# Variants of an antibody Fv against a GNAT family acetyltransferase

The target is a GNAT family N-acetyltransferase from Bacillales, possibly a single domain of the protein. The site spans strands, loops and helices, and mixes many acidic side chains with basic and aromatic ones.

Target sequence: MEIKTGENKFYIGNDSGDPDAELHYEPTDSKLINIDHTYVSESLRGQGVGEMLVEKVVDYARQEGVQITASCPFAKKELSNRSEFEDVLATK

Starting Fv: VH: QVQLVQSGAEVKKPGASVKVSCKAFGYTFTRDVIHWVRQAPGQGLEWVGWIDISKGLTNYAQKFQGRVTMTRDTSISTAYMELSRLRSDDTAVYYCARSDRKTQALLIWGQGTMVTVSS VL: DIQMTQSPSSVSASVGDRVTIACRASESVGFILNWYQQRPGKAPQLLIYAADYLLSGVPSRFSGSGSGTDFTLTINSLQPEDFATYYCQQYYTSRTTFGGGTKLEIK

All structures and binding effects described here are computed predictions, not experimental measurements. Residues are numbered sequentially along each chain, without an antibody numbering scheme. Each round mutates the parent sequence, meaning the best design up to that point.

## The CDR3 loops and their surroundings

In round 1, the binder with aspartate in place of light-chain Ser94 is predicted to outperform the starting sequence. Both side chains at this CDR-L3 position only graze target Glu42 and Arg45, so local contacts do not explain the gain. Elsewhere, heavy-chain Arg101 gains packing against target Asp18 and a hydrogen bond to the target Pro19 backbone, while heavy-chain Gln104 meets target Tyr39. The mutation is carried forward.

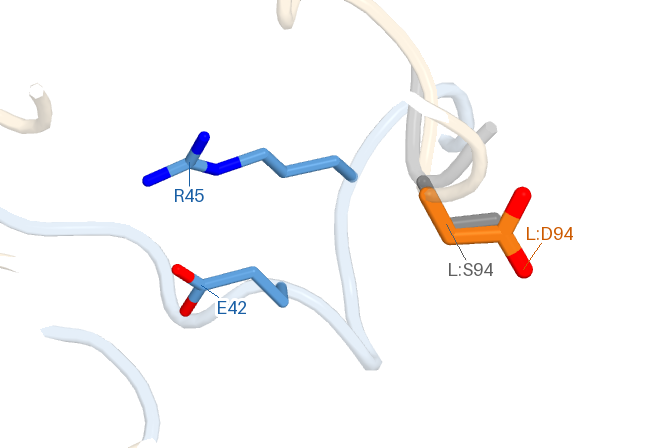
Aspartate (orange) in place of light-chain Ser94 (gray), with target Glu42 and Arg45 in blue. Throughout, dashed lines are the polar contacts of just the one model drawn; the text follows the consensus of the predictions, so the two can differ.

Round 2 puts leucine in place of heavy-chain Arg101 and phenylalanine in place of light-chain Tyr53, and predicted binding is severely impaired. In CDR-H3, leucine still rests against target Tyr39 but loses arginine's salt bridge to Asp18 and hydrogen bond to Pro19. In CDR-L2, phenylalanine preserves the packing against target Pro73 and Lys77. The contacts point toward the loss of arginine, although the two mutations are not separated.

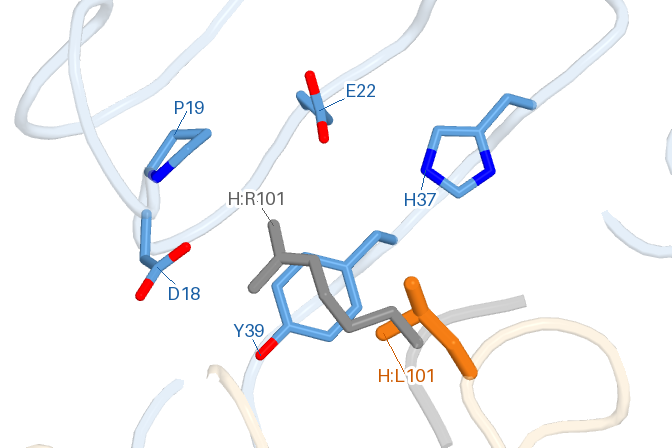
Leucine in place of heavy-chain Arg101, with target Asp18, Pro19, Glu22, His37 and Tyr39.

In round 3, the modelled effect of leucine in place of heavy-chain Ile53 and isoleucine in place of light-chain Val29 is neutral. Neither position, in CDR-H2 and CDR-L1 respectively, contacts the target consistently before or after these conservative changes. The parent sequence stands.

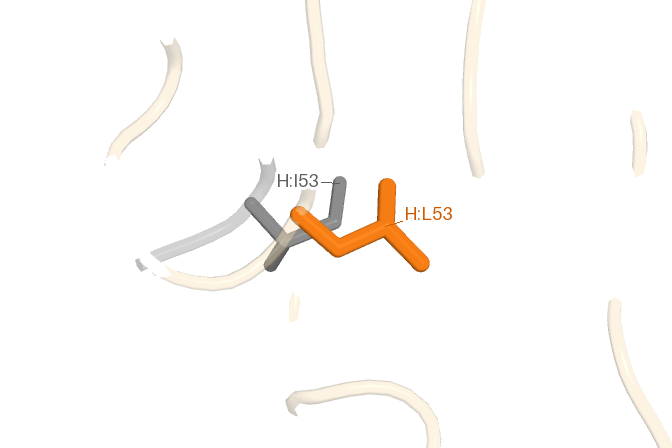
Leucine in place of heavy-chain Ile53, with no target residue near enough to draw.

In round 4, the binder with threonine in place of heavy-chain Arg101 is predicted to underperform the parent sequence. Threonine keeps the contact with target Tyr39 but gives up those with Asp18 and Pro19. Hydrogen bonds from heavy-chain His35 to target Glu42 and from heavy-chain Gln104 to target Thr38 also disappear. In this parent, the long, positive arginine appears to suit the acidic loop and may steady neighboring contacts.

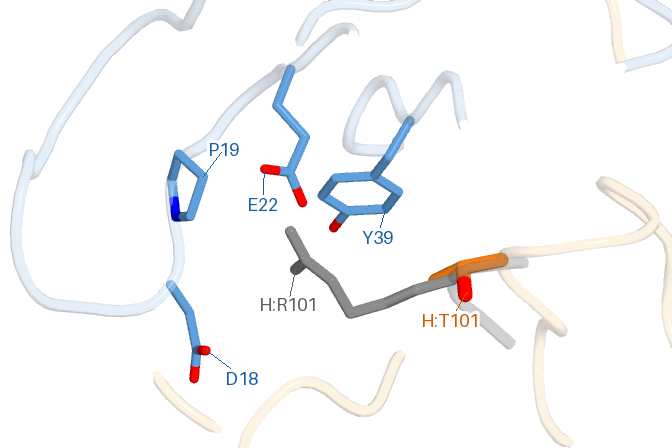
Threonine in place of heavy-chain Arg101, with target Asp18, Pro19, Glu22 and Tyr39.

With glutamine in place of light-chain Asp94, the round 5 binder is essentially unchanged in predicted binding. Where aspartate makes only glancing contact, glutamine lies against target Ser43 and Arg45 and hydrogen-bonds to the Ser43 backbone. Heavy-chain Arg101 meanwhile loses its salt bridge to target Asp18. Aspartate is retained, but its negative charge seems dispensable.

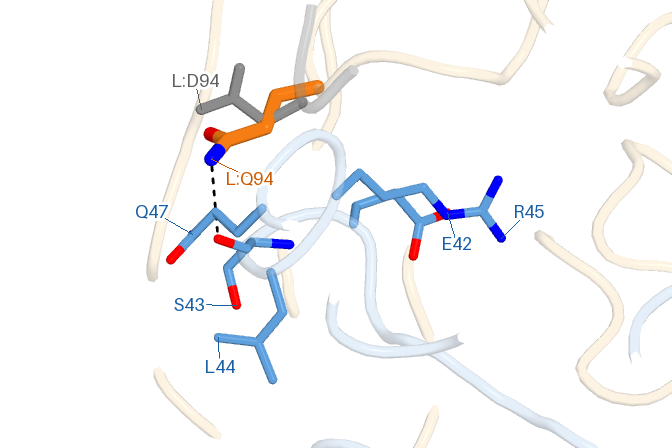
Glutamine in place of light-chain Asp94, with target Glu42, Ser43, Leu44, Arg45 and Gln47.

In round 6, the computed effect of tryptophan in place of heavy-chain Ser99 and glutamine in place of light-chain Tyr53 is strongly detrimental. In the parent, the CDR-H3 serine hydrogen-bonds to target Glu42 and the tyrosine covers target Pro73 and Lys77. The variant cannot be placed reliably on the target, so its contacts are unknown. Crowding by tryptophan and loss of the tyrosine ring are both plausible causes.

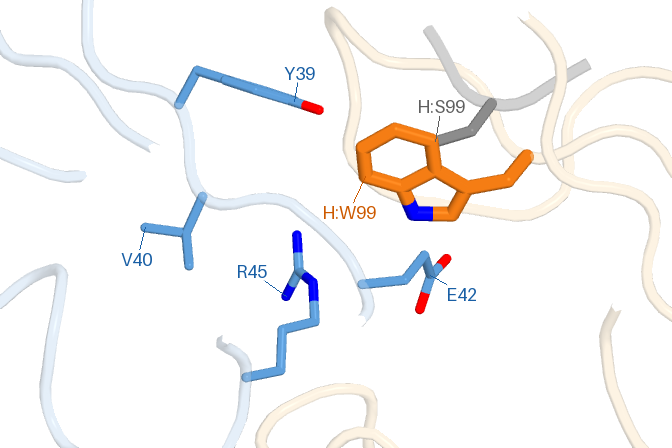
Tryptophan in place of heavy-chain Ser99, with target Tyr39, Val40, Glu42 and Arg45.

In round 7, the binder with tyrosine in place of heavy-chain Lys102 is predicted to roughly match the parent sequence. The CDR-H3 lysine brushes target His37 and Phe74, and tyrosine sits just as loosely beside target Asp36, Ser71, Pro73 and Phe74. Neither seems to contribute much, and lysine stays.

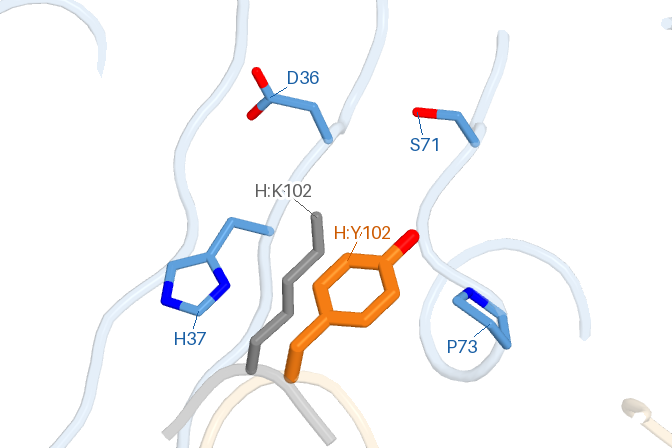
Tyrosine in place of heavy-chain Lys102, with target Asp36, His37, Ser71 and Pro73.

## The CDR1 loops

Carrying tryptophan in place of light-chain Phe31, the round 8 binder is about unchanged in modelled binding. Both rings lie against the target helix at Phe74 and Lys77, and tryptophan also reaches Glu78. The smaller ring apparently suffices and is kept.

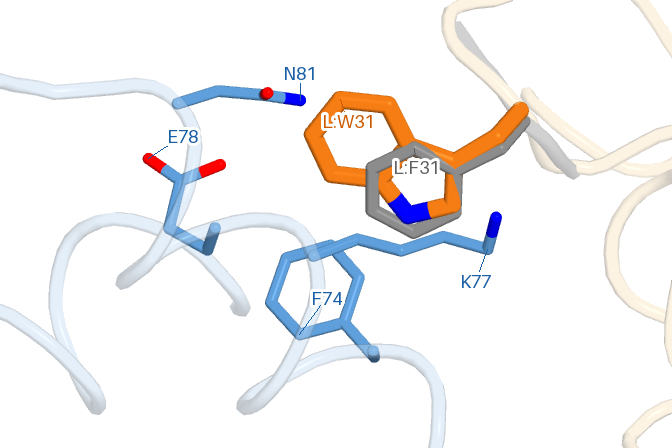
Tryptophan in place of light-chain Phe31, with target Phe74, Lys77, Glu78 and Asn81.

In round 9, the predicted effect of serine in place of heavy-chain Arg31 and phenylalanine in place of heavy-chain Arg101 is strongly detrimental. Both arginines form salt bridges with target Asp18 in the parent. Serine scarcely reaches that residue, while phenylalanine settles against target His37 and Tyr39 without the hydrogen bond to Pro19. Aromatic packing seems a poor substitute for these polar contacts, though each mutation's share of the loss is unresolved.

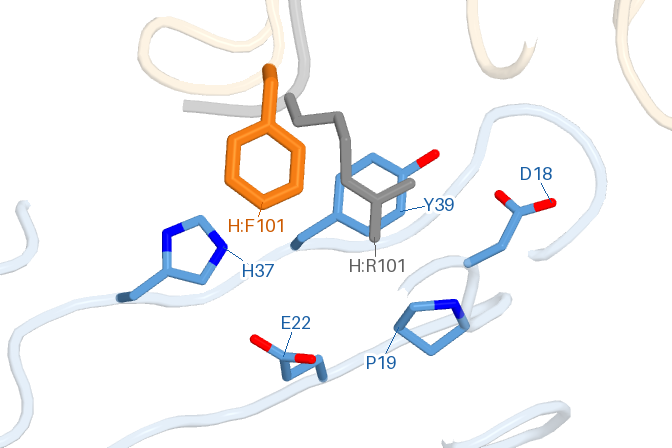
Phenylalanine in place of heavy-chain Arg101, with target Asp18, Pro19, Glu22, His37 and Tyr39.

In round 10, the binder with lysine in place of light-chain Gly30 is predicted to outperform the parent sequence. Glycine makes no lasting contact, whereas lysine forms salt bridges with target Glu51 and Glu78. Pairing a flexible, positive side chain with these helical glutamates probably explains the gain, which comes even though the heavy-chain contacts acquired in round 1 lapse. The lysine joins the parent sequence.

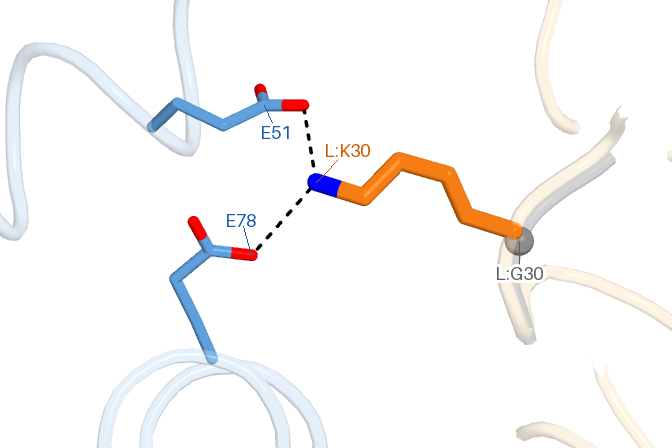
Lysine in place of light-chain Gly30, with target Glu51 and Glu78.

## The CDR2 loops and the center of the interface

Round 11 puts asparagine in place of heavy-chain Trp50 and tryptophan in place of light-chain Tyr53, and computed binding is severely impaired. The original CDR-H2 tryptophan covers target Glu42 and Ser43, but asparagine only skims Glu42, which also loses its hydrogen bond from heavy-chain His35. The new light-chain tryptophan keeps contact with target Pro73 but not Lys77. Both positions lose packing, so either could be responsible.

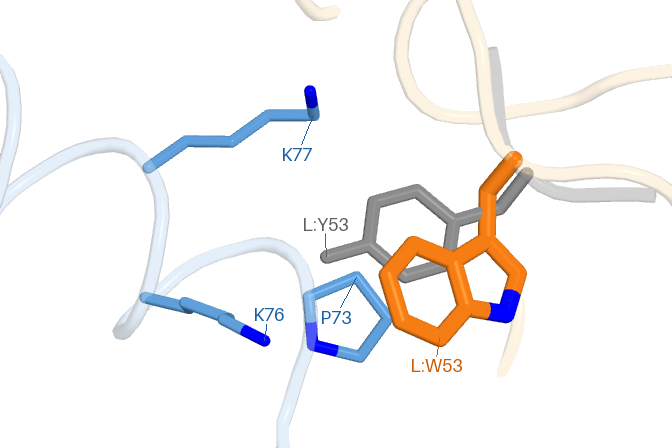
Tryptophan in place of light-chain Tyr53, with target Pro73, Lys76 and Lys77.

In round 12, the predicted effect of valine in place of heavy-chain Gln104 is neutral. Valine preserves this CDR-H3 position's packing against target Arg45 and Phe74 but cannot reproduce glutamine's hydrogen bonds to Arg45 and the Thr38 backbone. Packing may therefore matter more here than hydrogen bonding. Glutamine remains.

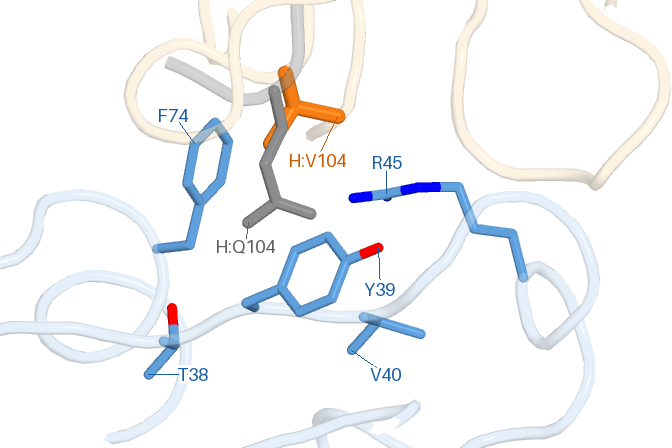
Valine in place of heavy-chain Gln104, with target Thr38, Tyr39, Val40, Arg45 and Phe74.

In round 13, the binder with asparagine in place of heavy-chain Ser54 is expected to bind about as well as the parent sequence. Neither residue at this CDR-H2 position engages the target steadily, and the mutation is dropped.

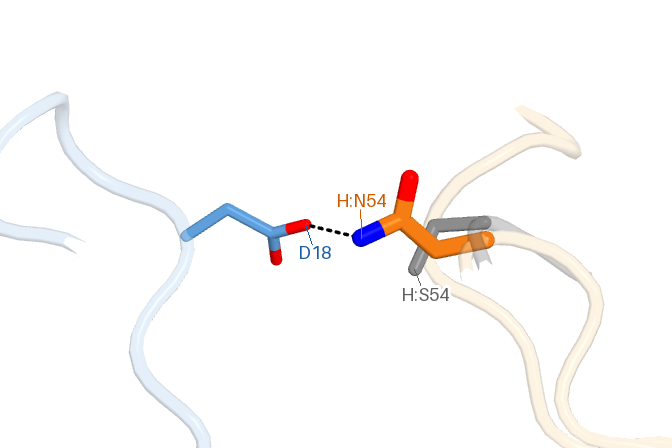
Asparagine in place of heavy-chain Ser54, with target Asp18.

Carrying aspartate in place of heavy-chain Gly56 and tyrosine in place of light-chain Ile32, the round 14 binder is improved in predicted binding. The CDR-H2 position has no stable target contact with either residue. In CDR-L1, tyrosine keeps isoleucine's packing against target Phe74 and adds a hydrogen bond to Glu78. Elsewhere, the heavy-chain contacts lost in round 10 return, and light-chain Tyr91 releases target Glu42. The new hydrogen bond is a plausible contributor, but neither mutation is tested alone. Both are carried forward.

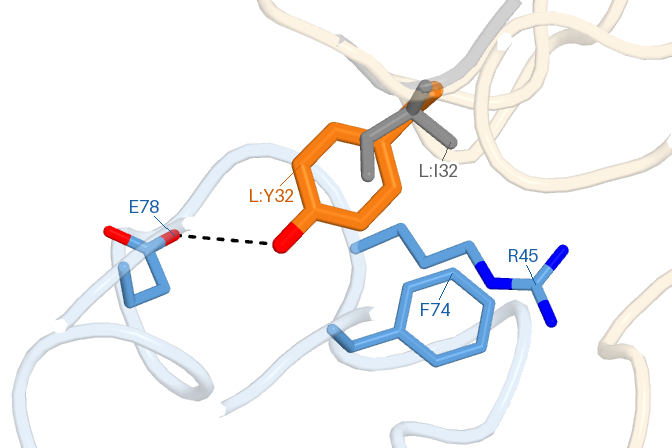
Tyrosine in place of light-chain Ile32, with target Arg45, Phe74 and Glu78.

In round 15, the modelled effect of glutamate in place of heavy-chain Arg101 and aspartate in place of light-chain Tyr91 is neutral. Glutamate still meets target Tyr39 but loses the salt bridges to Asp18 and Glu22 and the hydrogen bond to Pro19. In CDR-L3, aspartate gives up packing against target Phe74 and only grazes Arg45. Heavy-chain Arg31, however, picks up target Pro19, Glu22 and Tyr39, which may compensate. The need for heavy-chain Arg101 thus seems to depend on the surrounding sequence. Neither mutation is kept.

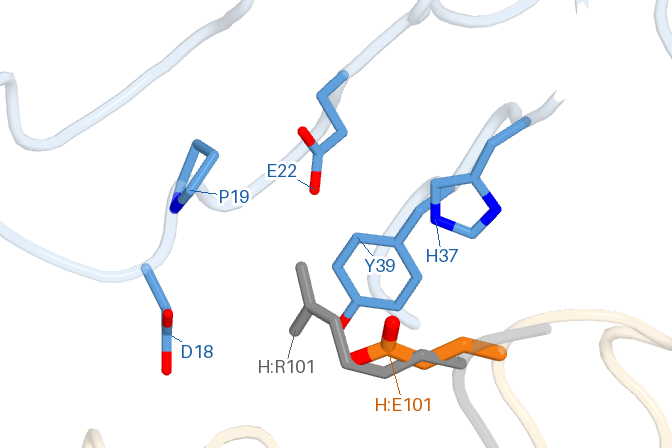
Glutamate in place of heavy-chain Arg101, with target Asp18, Pro19, Glu22, His37 and Tyr39.

## The interface as a whole

The best design is that of round 14, which is predicted to bind far better than the start. It carries light-chain Lys30, Tyr32 and Asp94 together with heavy-chain Asp56.

Final Fv: VH: QVQLVQSGAEVKKPGASVKVSCKAFGYTFTRDVIHWVRQAPGQGLEWVGWIDISKDLTNYAQKFQGRVTMTRDTSISTAYMELSRLRSDDTAVYYCARSDRKTQALLIWGQGTMVTVSS VL: DIQMTQSPSSVSASVGDRVTIACRASESVKFYLNWYQQRPGKAPQLLIYAADYLLSGVPSRFSGSGSGTDFTLTINSLQPEDFATYYCQQYYTDRTTFGGGTKLEIK

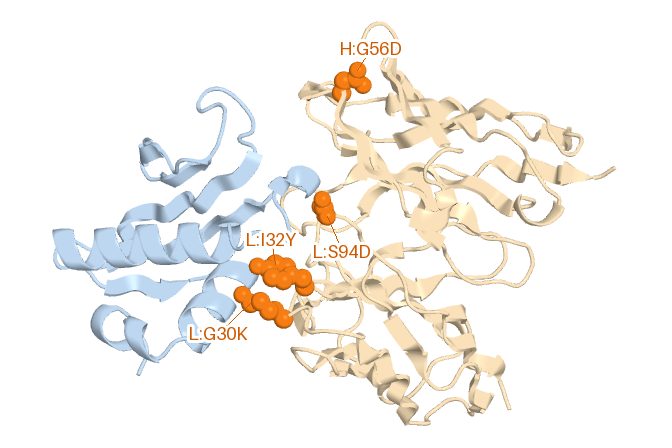
The final complex, with the target in pale blue, the binder in pale orange and side chains that differ from the start as orange spheres.

The predictions favor long, positive side chains opposite the target's acidic patches: light-chain Lys30 at target Glu51 and Glu78, and heavy-chain Arg31, Lys55 and Arg101 around target Asp18, Asp20 and Glu22. Target Glu42 is held by packing from heavy-chain Val33 and Trp50 and by hydrogen bonds from heavy-chain His35 and the small Ser99. Along the target helix from Pro73 to Glu78, the favored design presents aromatic rings at light-chain positions 31, 32, 49, 53 and 91, with light-chain Asp52 pairing with target Lys77. Light-chain position 94 accepts aspartate or glutamine, and heavy-chain position 104 glutamine or valine.

The predictions argue against uncharged replacements for heavy-chain Arg101, although glutamate is tolerated in one combination. On the weaker evidence of paired mutations, they also disfavor enlarging heavy-chain Ser99, shrinking heavy-chain Trp50 or Arg31, and replacing light-chain Tyr53. Conservative changes at positions that never engage the target offer no predicted benefit.